The target was a bacterial ribosome-associated protein.

Target sequence: MPPRSPIPQPVIVRAVPIELCQFLKFGGLTGTGGEAKQVISQGLVTLNGTVETQKRKKLLAGDQVTYDGKTLVVALA

Starting antibody Fv, with its heavy chain (HC) and light chain (LC) each numbered sequentially: VH: QVQLVQSGAEVKKPGASVKVSCKGSGYTSTKSYIHWVRQAPGQRLEWIGEILPEVSVTKYNQKFKGRVTLTVDISASTAYMELSSLRSEDTAVYYCAREDSDSSIDIWGQGTLVTVSS VL: DVVMTQSPLSLPVTPGEPASISCRSSQSLLLSDGTSALNWYLQKPGQSPQLLIYGGSNRFSGVPDRFSGSGSGTDFTLKISRVEAEDVGVYYCMQYRNGTFTFGQGTKVEIK

Folding the sequences together gives this model.
Amino acid sequence: MPPRSPIPQPVIVRAVPIELCQFLKFGGLTGTGGEAKQVISQGLVTLNGTVETQKRKKLLAGDQVTYDGKTLVVALA
Amino acid sequence: QVQLVQSGAEVKKPGASVKVSCKGSGYTSTKSYIHWVRQAPGQRLEWIGEILPEVSVTKYNQKFKGRVTLTVDISASTAYMELSSLRSEDTAVYYCAREDSDSSIDIWGQGTLVTVSS
Amino acid sequence: DVVMTQSPLSLPVTPGEPASISCRSSQSLLLSDGTSALNWYLQKPGQSPQLLIYGGSNRFSGVPDRFSGSGSGTDFTLKISRVEAEDVGVYYCMQYRNGTFTFGQGTKVEIK
Repeated sequence: MPPRSPIPQPVIVRAVPIELCQFLKFGGLTGTGGEAKQVISQGLVTLNGTVETQKRKKLLAGDQVTYDGKTLVVALA
Repeated sequence: QVQLVQSGAEVKKPGASVKVSCKGSGYTSTKSYIHWVRQAPGQRLEWIGEILPEVSVTKYNQKFKGRVTLTVDISASTAYMELSSLRSEDTAVYYCAREDSDSSIDIWGQGTLVTVSS
Repeated sequence: DVVMTQSPLSLPVTPGEPASISCRSSQSLLLSDGTSALNWYLQKPGQSPQLLIYGGSNRFSGVPDRFSGSGSGTDFTLKISRVEAEDVGVYYCMQYRNGTFTFGQGTKVEIK
């Protein structure tokens, strides 16, 4: 199977910063904040193409988060 | 102790709006999602939506989109749910509830009865 | 949409006997850590719901050990090893897998 291309999907928030673990749960990439924290600490999440392990890393508009072949972009309303 | 205390019962006519408040105490409220859930007489619990106070991001059950607005007053540790264009089938007990990062929805308010009658 | 189906919808019980409630999801609730996005709640008469079991099988703080949850993915069971009079009420399962939240129909447990 060819790998999926990570096509960014915008996720609209009313304010930044938002924490990485909050964003994963809000964007639906994880079912809970706890799952989000776990997968971040395991090195399974990239932020702007680089593995990010800080669970509470603060995200700004335009930041791209990839997990499990899906990419979301922080979009400020 | 973690507590969510809701505003009192409301009686409304069809077409009106209602705004229910939910004051939290005993936890750091800005980083926990607050959910709203309702229960019509004899019916199952029904999720309305959620809000993350810190950044005021909201997600709504599609059934209620366009009629429900969730807001927060961070300084008062109070979340609000406003439901507009009320119908008789909106008669229900409305609950707020806190989300924990491990257990999801864990602590519930006492409920607010909203009665919509012609 | 995820559909949650409970059975039975009514469960008359004798105090001291075991009870079992089933919950089935139309989609897998499995999370990346091997737990399931499935909670159980008890709503006692005249009260708000209270959390019993989270993540499929984890007992919430303060919940007696006679309550246990089992199952994974799509099929879940709440068991009460010995029913007490205070256990009467309506039991609900809830899923939270994909950022949406859906409850089962409820199972009314009452003393016969």

All structures and outcomes described here were computed predictions, and none was measured in an experiment.

The first design carried HC V57→L, in CDR-H2, where the valine had rested against target V13 and F26. Owing to this substitution, the complex was predicted to strengthen, and the design became the current lead. Leucine met the same target residues. Its additional carbon probably allowed it to fill the space beside this hydrophobic patch more completely.

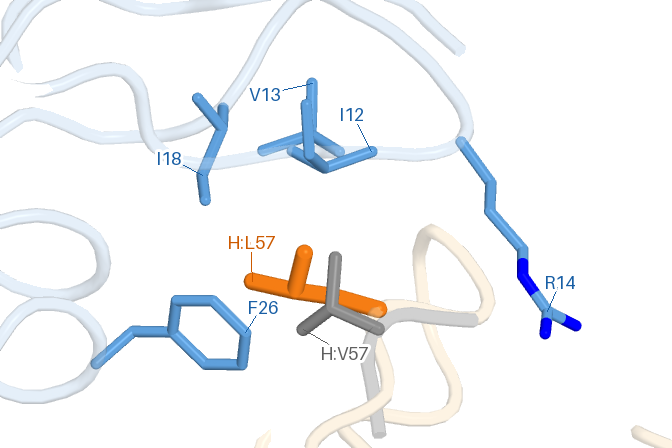
HC V57→L beside target V13, I18 and F26, with the old side chain in gray, the new one in orange and target residues in blue. Each close-up shows one of several predicted models, with close polar atoms joined by dashes; the text goes by what most predictions agree on, which may be fewer bonds.

HC L57→F placed an aromatic ring where leucine lay against target V13 and F26. Following this substitution, the modelled complex was far less stable, and leucine was retained. The antibody could not be placed on the target with confidence, so no new contacts could be read. A rigid ring may have been too bulky for a space that accommodated an aliphatic side chain.

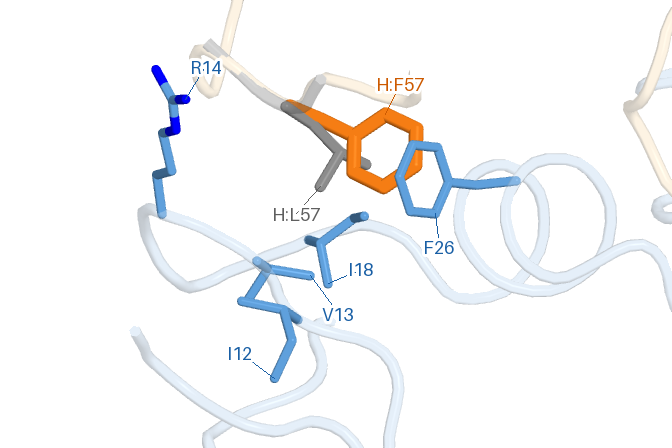
HC L57→F, shown with target V13, I18 and F26.

In CDR-L3, LC R97→F replaced an arginine that only grazed the target loop from G28 to G31. The prediction for this substitution was a probable impairment of binding, and it was not carried forward. Phenylalanine found no lasting contact with the target. The length or positive charge of arginine may therefore have contributed more than its faint contacts suggested.

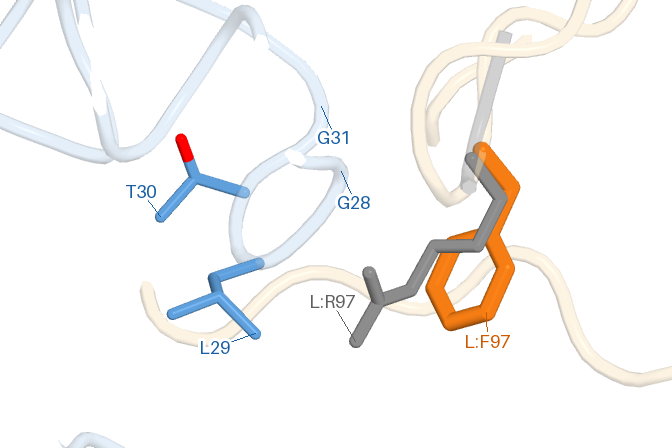
LC R97→F next to target G28, L29, T30 and G31.

The neighbouring substitution, LC Y96→H, exchanged a tyrosine that had leaned on target T32. Here the model expected binding to rise, and histidine joined HC L57 in the current lead. The new residue formed a hydrogen bond with the backbone of target G31. Glycine leaves the main chain relatively accessible, and a smaller polar ring plausibly suited this loop better than tyrosine had.

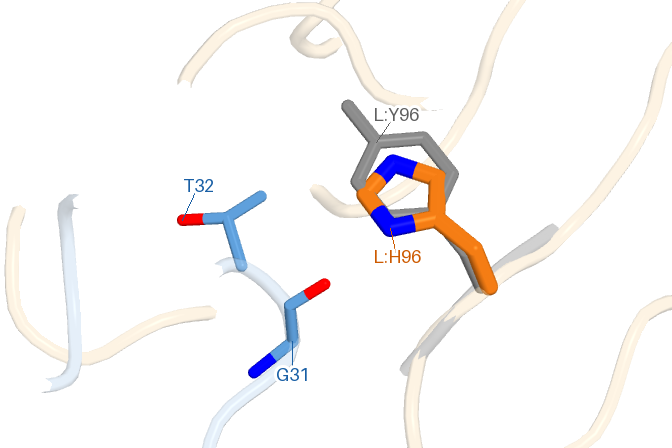
LC Y96→H, shown with target G31 and T32.

LC L31→H altered a CDR-L1 leucine that lay against target E35. Relative to the current lead, this design was predicted to bind far worse, and it was set aside. Histidine touched target T30 and E35 and hydrogen-bonded to the latter, while HC E99 and LC H96 gained contacts around target T32. However, HC S101 lost contacts with target T32 and G33, and LC S32 lost its backbone hydrogen bond to target E35. The new interactions apparently did not compensate for removing the leucine and disturbing its surroundings.

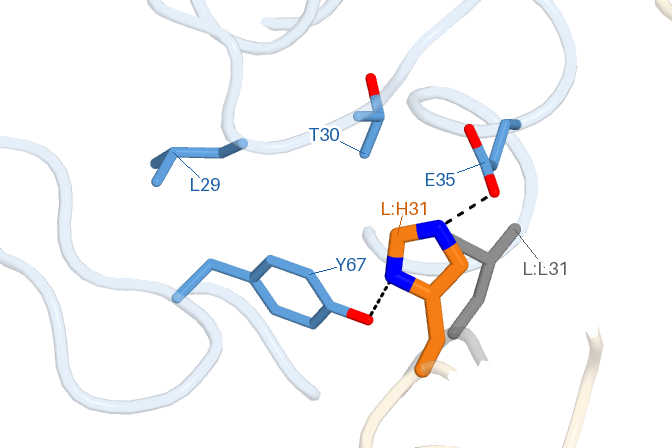
LC L31→H among target L29, T30, E35 and Y67.

In CDR-H3, HC S101→D replaced a serine that sat against target G33 and made backbone hydrogen bonds with target T32 and G34. Owing to the substitution, the computed complex strengthened, and this design became the current lead, with HC L57 and LC H96 retained. Aspartate lay against target G34 and K37 and formed a salt bridge with the lysine, a likely source of the gain.

The antibody also shifted on the target, which may have contributed. HC E99 came against target T32 and hydrogen-bonded to the backbone of G33, and HC K59 moved its hydrogen bond from the backbone of target F26 to that of K25. HC L57 parted from target V13, and LC S32 gave up its backbone hydrogen bond to target E35.

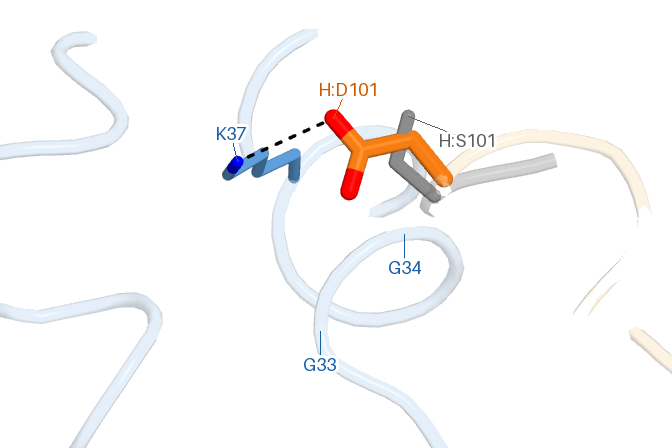
HC S101→D beside target G33, G34 and K37.

HC E54→K reversed the charge of a CDR-H2 glutamate that stood close to the similarly charged target E19. Following the reversal, the complex was predicted to be much less stable, so glutamate was kept. Lysine made no persistent contact with the target, although HC K59 regained its hydrogen bond to the backbone of target F26. The contacts did not explain the loss, but they showed that reversing an apparent repulsion need not produce a salt bridge.

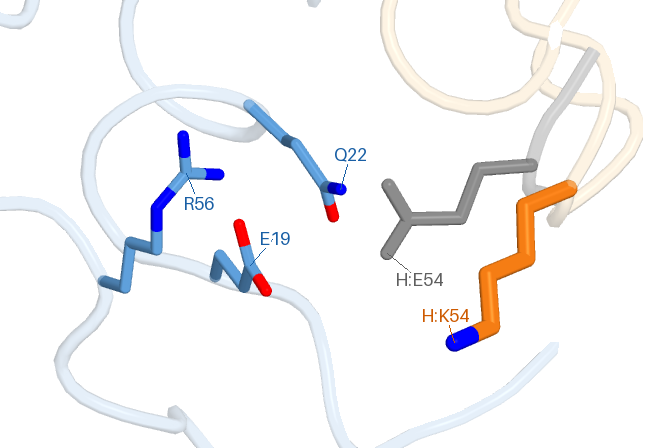
HC E54→K, shown with target E19, Q22 and R56.

HC S104→A removed the hydroxyl from a CDR-H3 serine that brushed target T32. Its computed effect on binding was a probable impairment, and a large one, so the current lead was unchanged. Alanine had no stable partner on the target. Elsewhere, HC S103 engaged target T32 and HC K31 paired with target E19, while HC D101 lost contact with target G34 and LC D33 lost its hydrogen bond to target Q38. The serine may have served mainly to maintain the shape of its own loop.

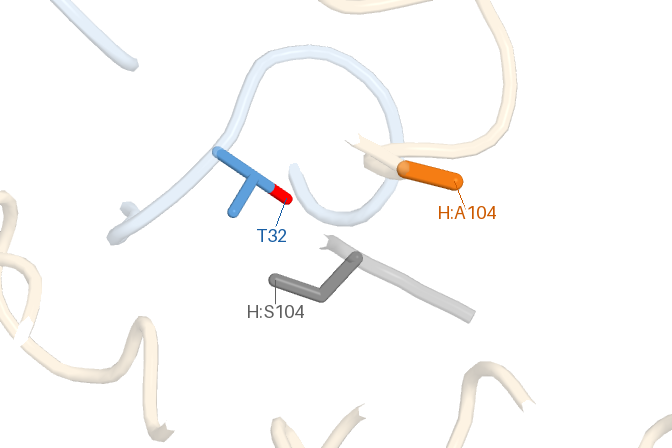
HC S104→A near target T32.

LC L31→A shortened the leucine resting on target E35 to a methyl side chain. For this design, the model expected binding to fall sharply, and leucine stayed. Alanine scarcely reached E35, while the adjacent LC S32 picked up contacts with target Y67 and D68. The likely cost was the nonpolar surface that leucine had laid against the glutamate.

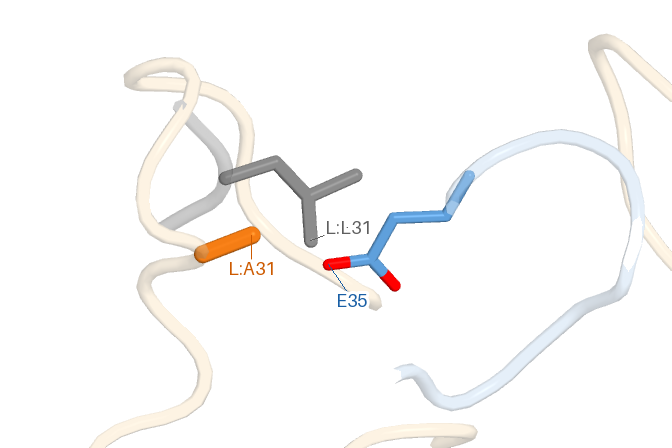
LC L31→A, shown with target E35.

HC D101→Y replaced the aspartate that touched target G34 and formed the salt bridge with target K37. Compared with the current lead, the design was predicted to bind much more weakly, and it was discarded. Tyrosine lay across target G33, G34 and K37 and made main-chain hydrogen bonds with the glycines. In the shifted pose, HC Y33 and L57 gained contacts, but HC E99 lost its hold on target T32 and G33, and HC K59 lost its bond to target K25. Since both serine and tyrosine fared worse than aspartate, charge pairing probably mattered more here than added surface.

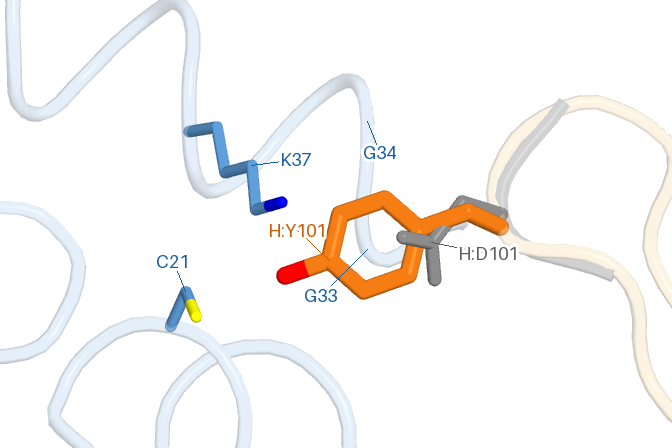
HC D101→Y next to target G33, G34 and K37.

HC L57→Y changed the CDR-H2 leucine, whose packing partner in the current lead was target F26. Owing to this change, the modelled complex weakened greatly, and the substitution was dropped. No reliable binding geometry emerged. The resemblance to the phenylalanine result suggested that the large ring itself was poorly tolerated, with or without a hydroxyl.

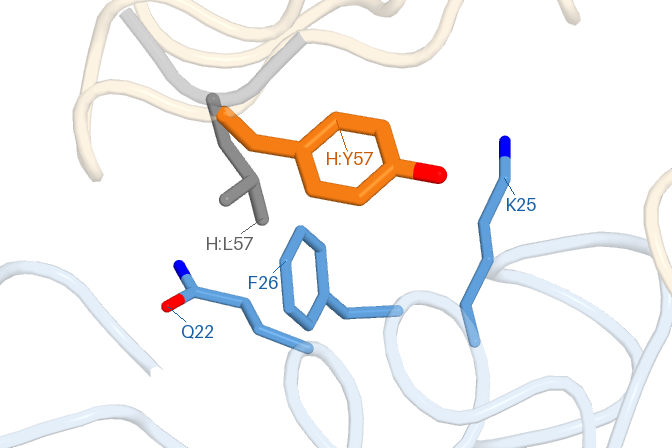
HC L57→Y, shown with target Q22, K25 and F26.

In the same loop, HC L52→I exchanged a leucine lying against target Q22 for its isomer. Following the exchange, the predicted complex was less stable, and leucine was retained. Isoleucine kept the contact with Q22 and also reached target F26, while HC Y33 came against target G33. These added contacts did not account for the decline, though branching nearer the backbone may have suited the loop less well.

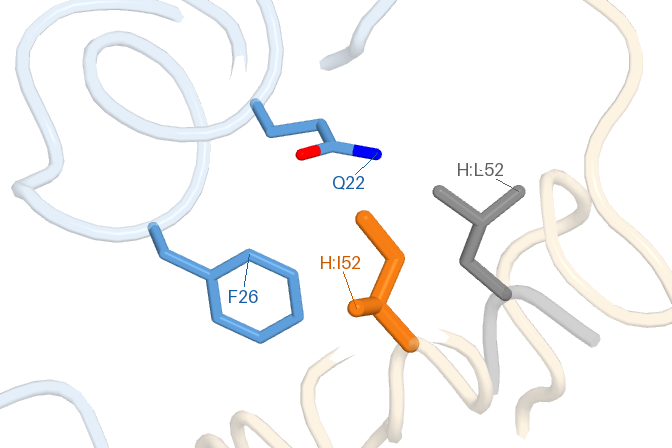
HC L52→I beside target Q22 and F26.

LC L31→D put a carboxylate in place of the leucine that contacted target E35. The prediction was a probable and severe impairment of binding, which left the current lead in place. The model did not settle on a credible pose. Repulsion from E35 may have compounded the loss of leucine's packing, although the histidine and alanine designs had declined without any added negative charge.

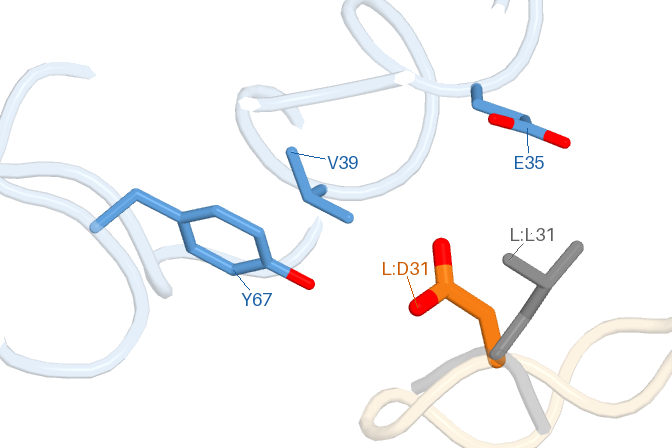
LC L31→D, shown with target E35, V39 and Y67.

HC E99→L replaced a CDR-H3 glutamate that formed a salt bridge with target K25, rested on T32 and hydrogen-bonded to the backbone of G33. For this substitution, binding was expected to fall steeply, and glutamate was kept. The position of the antibody became too uncertain for contacts to be assigned. A leucine side chain can supply neither the charge nor the hydrogen bond, which suggested that these polar interactions had helped to anchor the complex.

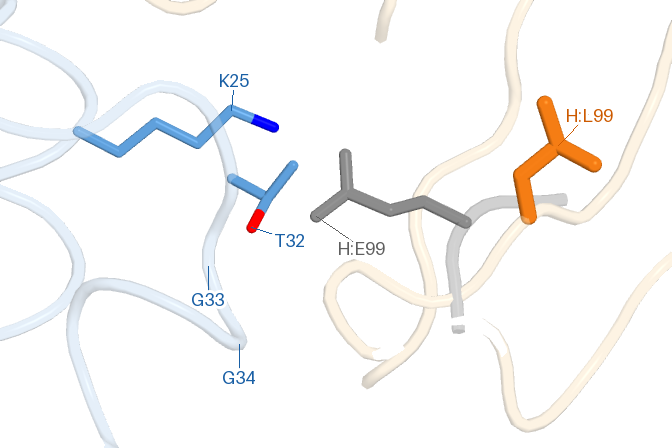
HC E99→L among target K25, T32, G33 and G34.

LC F101→T substituted a small polar residue for a CDR-L3 phenylalanine that pressed on target T32. Relative to the current lead, the design was predicted to bind worse and was not adopted. Threonine made no consistent contact, and the pose moved. HC K31 and Y33 gained interactions, whereas HC E99 lost those with target T32 and G33, and HC K59 lost its hydrogen bond to target K25. The ring had probably helped to seat T32 between the heavy and light chains.

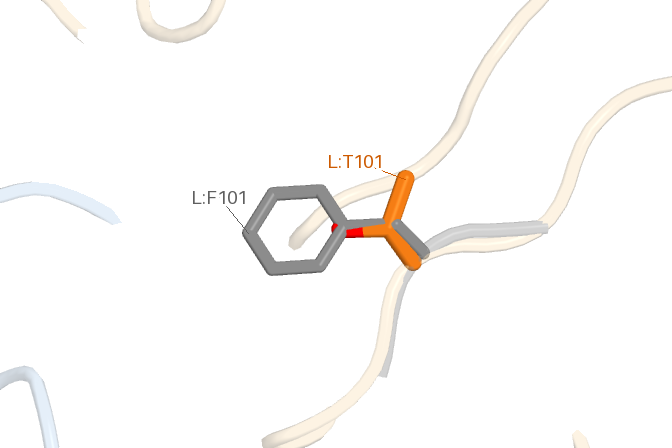
The old and new side chains at the site of LC F101→T.

LC R97→G removed the side chain of the arginine, which in the current lead skimmed target L29, T30, G31, E35 and D68. Owing to its removal, the complex was predicted to weaken markedly, and arginine remained. Glycine held no contact with the target, and the antibody shifted. Salt bridges appeared between HC K31 and target E19 and between HC D101 and target R56, but HC E99 again parted from target T32 and G33. Loss of the positive charge, greater loop flexibility or both could have been responsible.

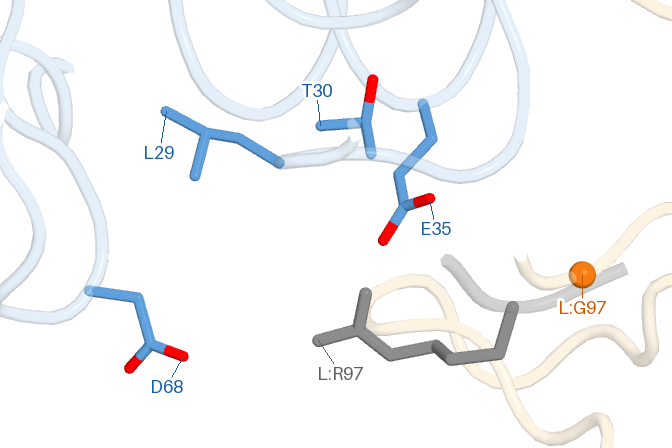
LC R97→G near target L29, T30, E35 and D68.

LC R97→E reversed the charge of the same arginine, with its light contacts to target L29 through G31, E35 and D68. Following the reversal, the computed complex was far less stable, and the design was set aside. No trustworthy pose was obtained. Together with the phenylalanine and glycine results, this suggested that arginine offered useful electrostatic complementarity to the acidic E35 and D68, which a glutamate would instead repel.

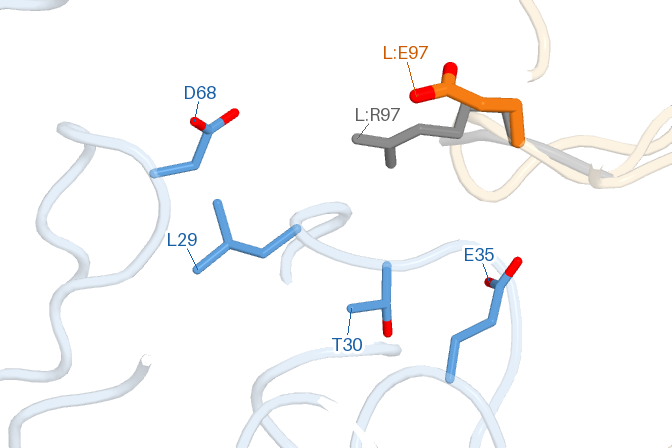
LC R97→E, shown with target L29, T30, E35 and D68.

LC L31→N introduced a neutral amide of roughly similar size where leucine lay on target E35. The modelled effect on binding was a probable impairment of large size, and the current lead was kept. Asparagine made only glancing contact with E35. HC K31, HC K59 and LC S32 gained polar interactions, while HC D101 lost contact with target G34. As histidine, alanine and aspartate had also fared poorly, the position appeared to depend on leucine's combination of size and hydrophobicity.

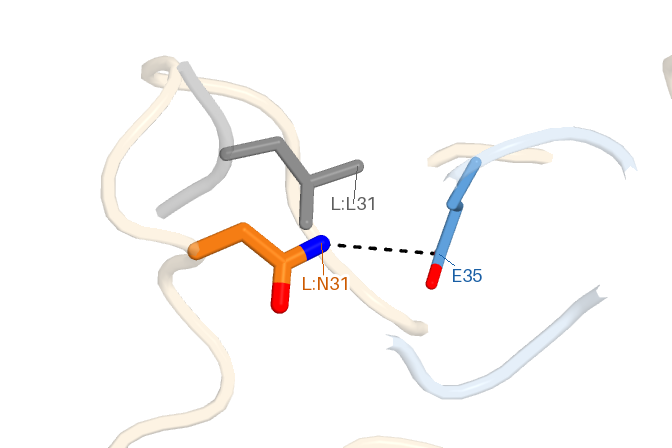
LC L31→N beside target E35.

The best design overall carried HC V57→L + HC S101→D + LC Y96→H. It was predicted to bind far better than the starting antibody, although its interface was modelled with only moderate confidence.

Final design: VH: QVQLVQSGAEVKKPGASVKVSCKGSGYTSTKSYIHWVRQAPGQRLEWIGEILPEVSLTKYNQKFKGRVTLTVDISASTAYMELSSLRSEDTAVYYCAREDDDSSIDIWGQGTLVTVSS VL: DVVMTQSPLSLPVTPGEPASISCRSSQSLLLSDGTSALNWYLQKPGQSPQLLIYGGSNRFSGVPDRFSGSGSGTDFTLKISRVEAEDVGVYYCMQHRNGTFTFGQGTKVEIK

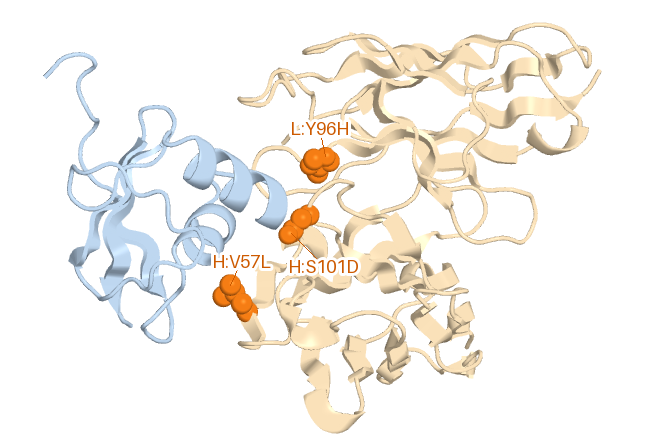
The whole final complex, with the target in pale blue, the antibody in pale orange and the side chains that differ from the start as orange spheres.

Taken together, the predictions favored a binder that met the target's helical lysines with acidic side chains: HC E50 and E99 at target K25, and HC D101 at target K37. Around target T32 they favored histidine at LC 96 and phenylalanine at LC 101, both of which lay against that threonine in the final model, alongside HC E99. Leucine was the preferred residue among those tried at HC 57 against target F26, at HC 52 against target Q22, and at LC 31 against target E35. LC S32 and D33 added hydrogen bonds to target Q42 and Q38, respectively, although they, like HC E50, were never varied.

The predictions disfavored aromatic rings at HC 57, isoleucine at HC 52, small or polar residues at LC 31, and loss of the carboxylate at HC 99 or HC 101. They also argued for preserving LC R97, HC S104 and HC E54, whose contacts looked marginal or even unfavorable. Additional contacts were a poor guide to predicted binding on this target, particularly when they came at the expense of an existing salt bridge or a well-fitted leucine.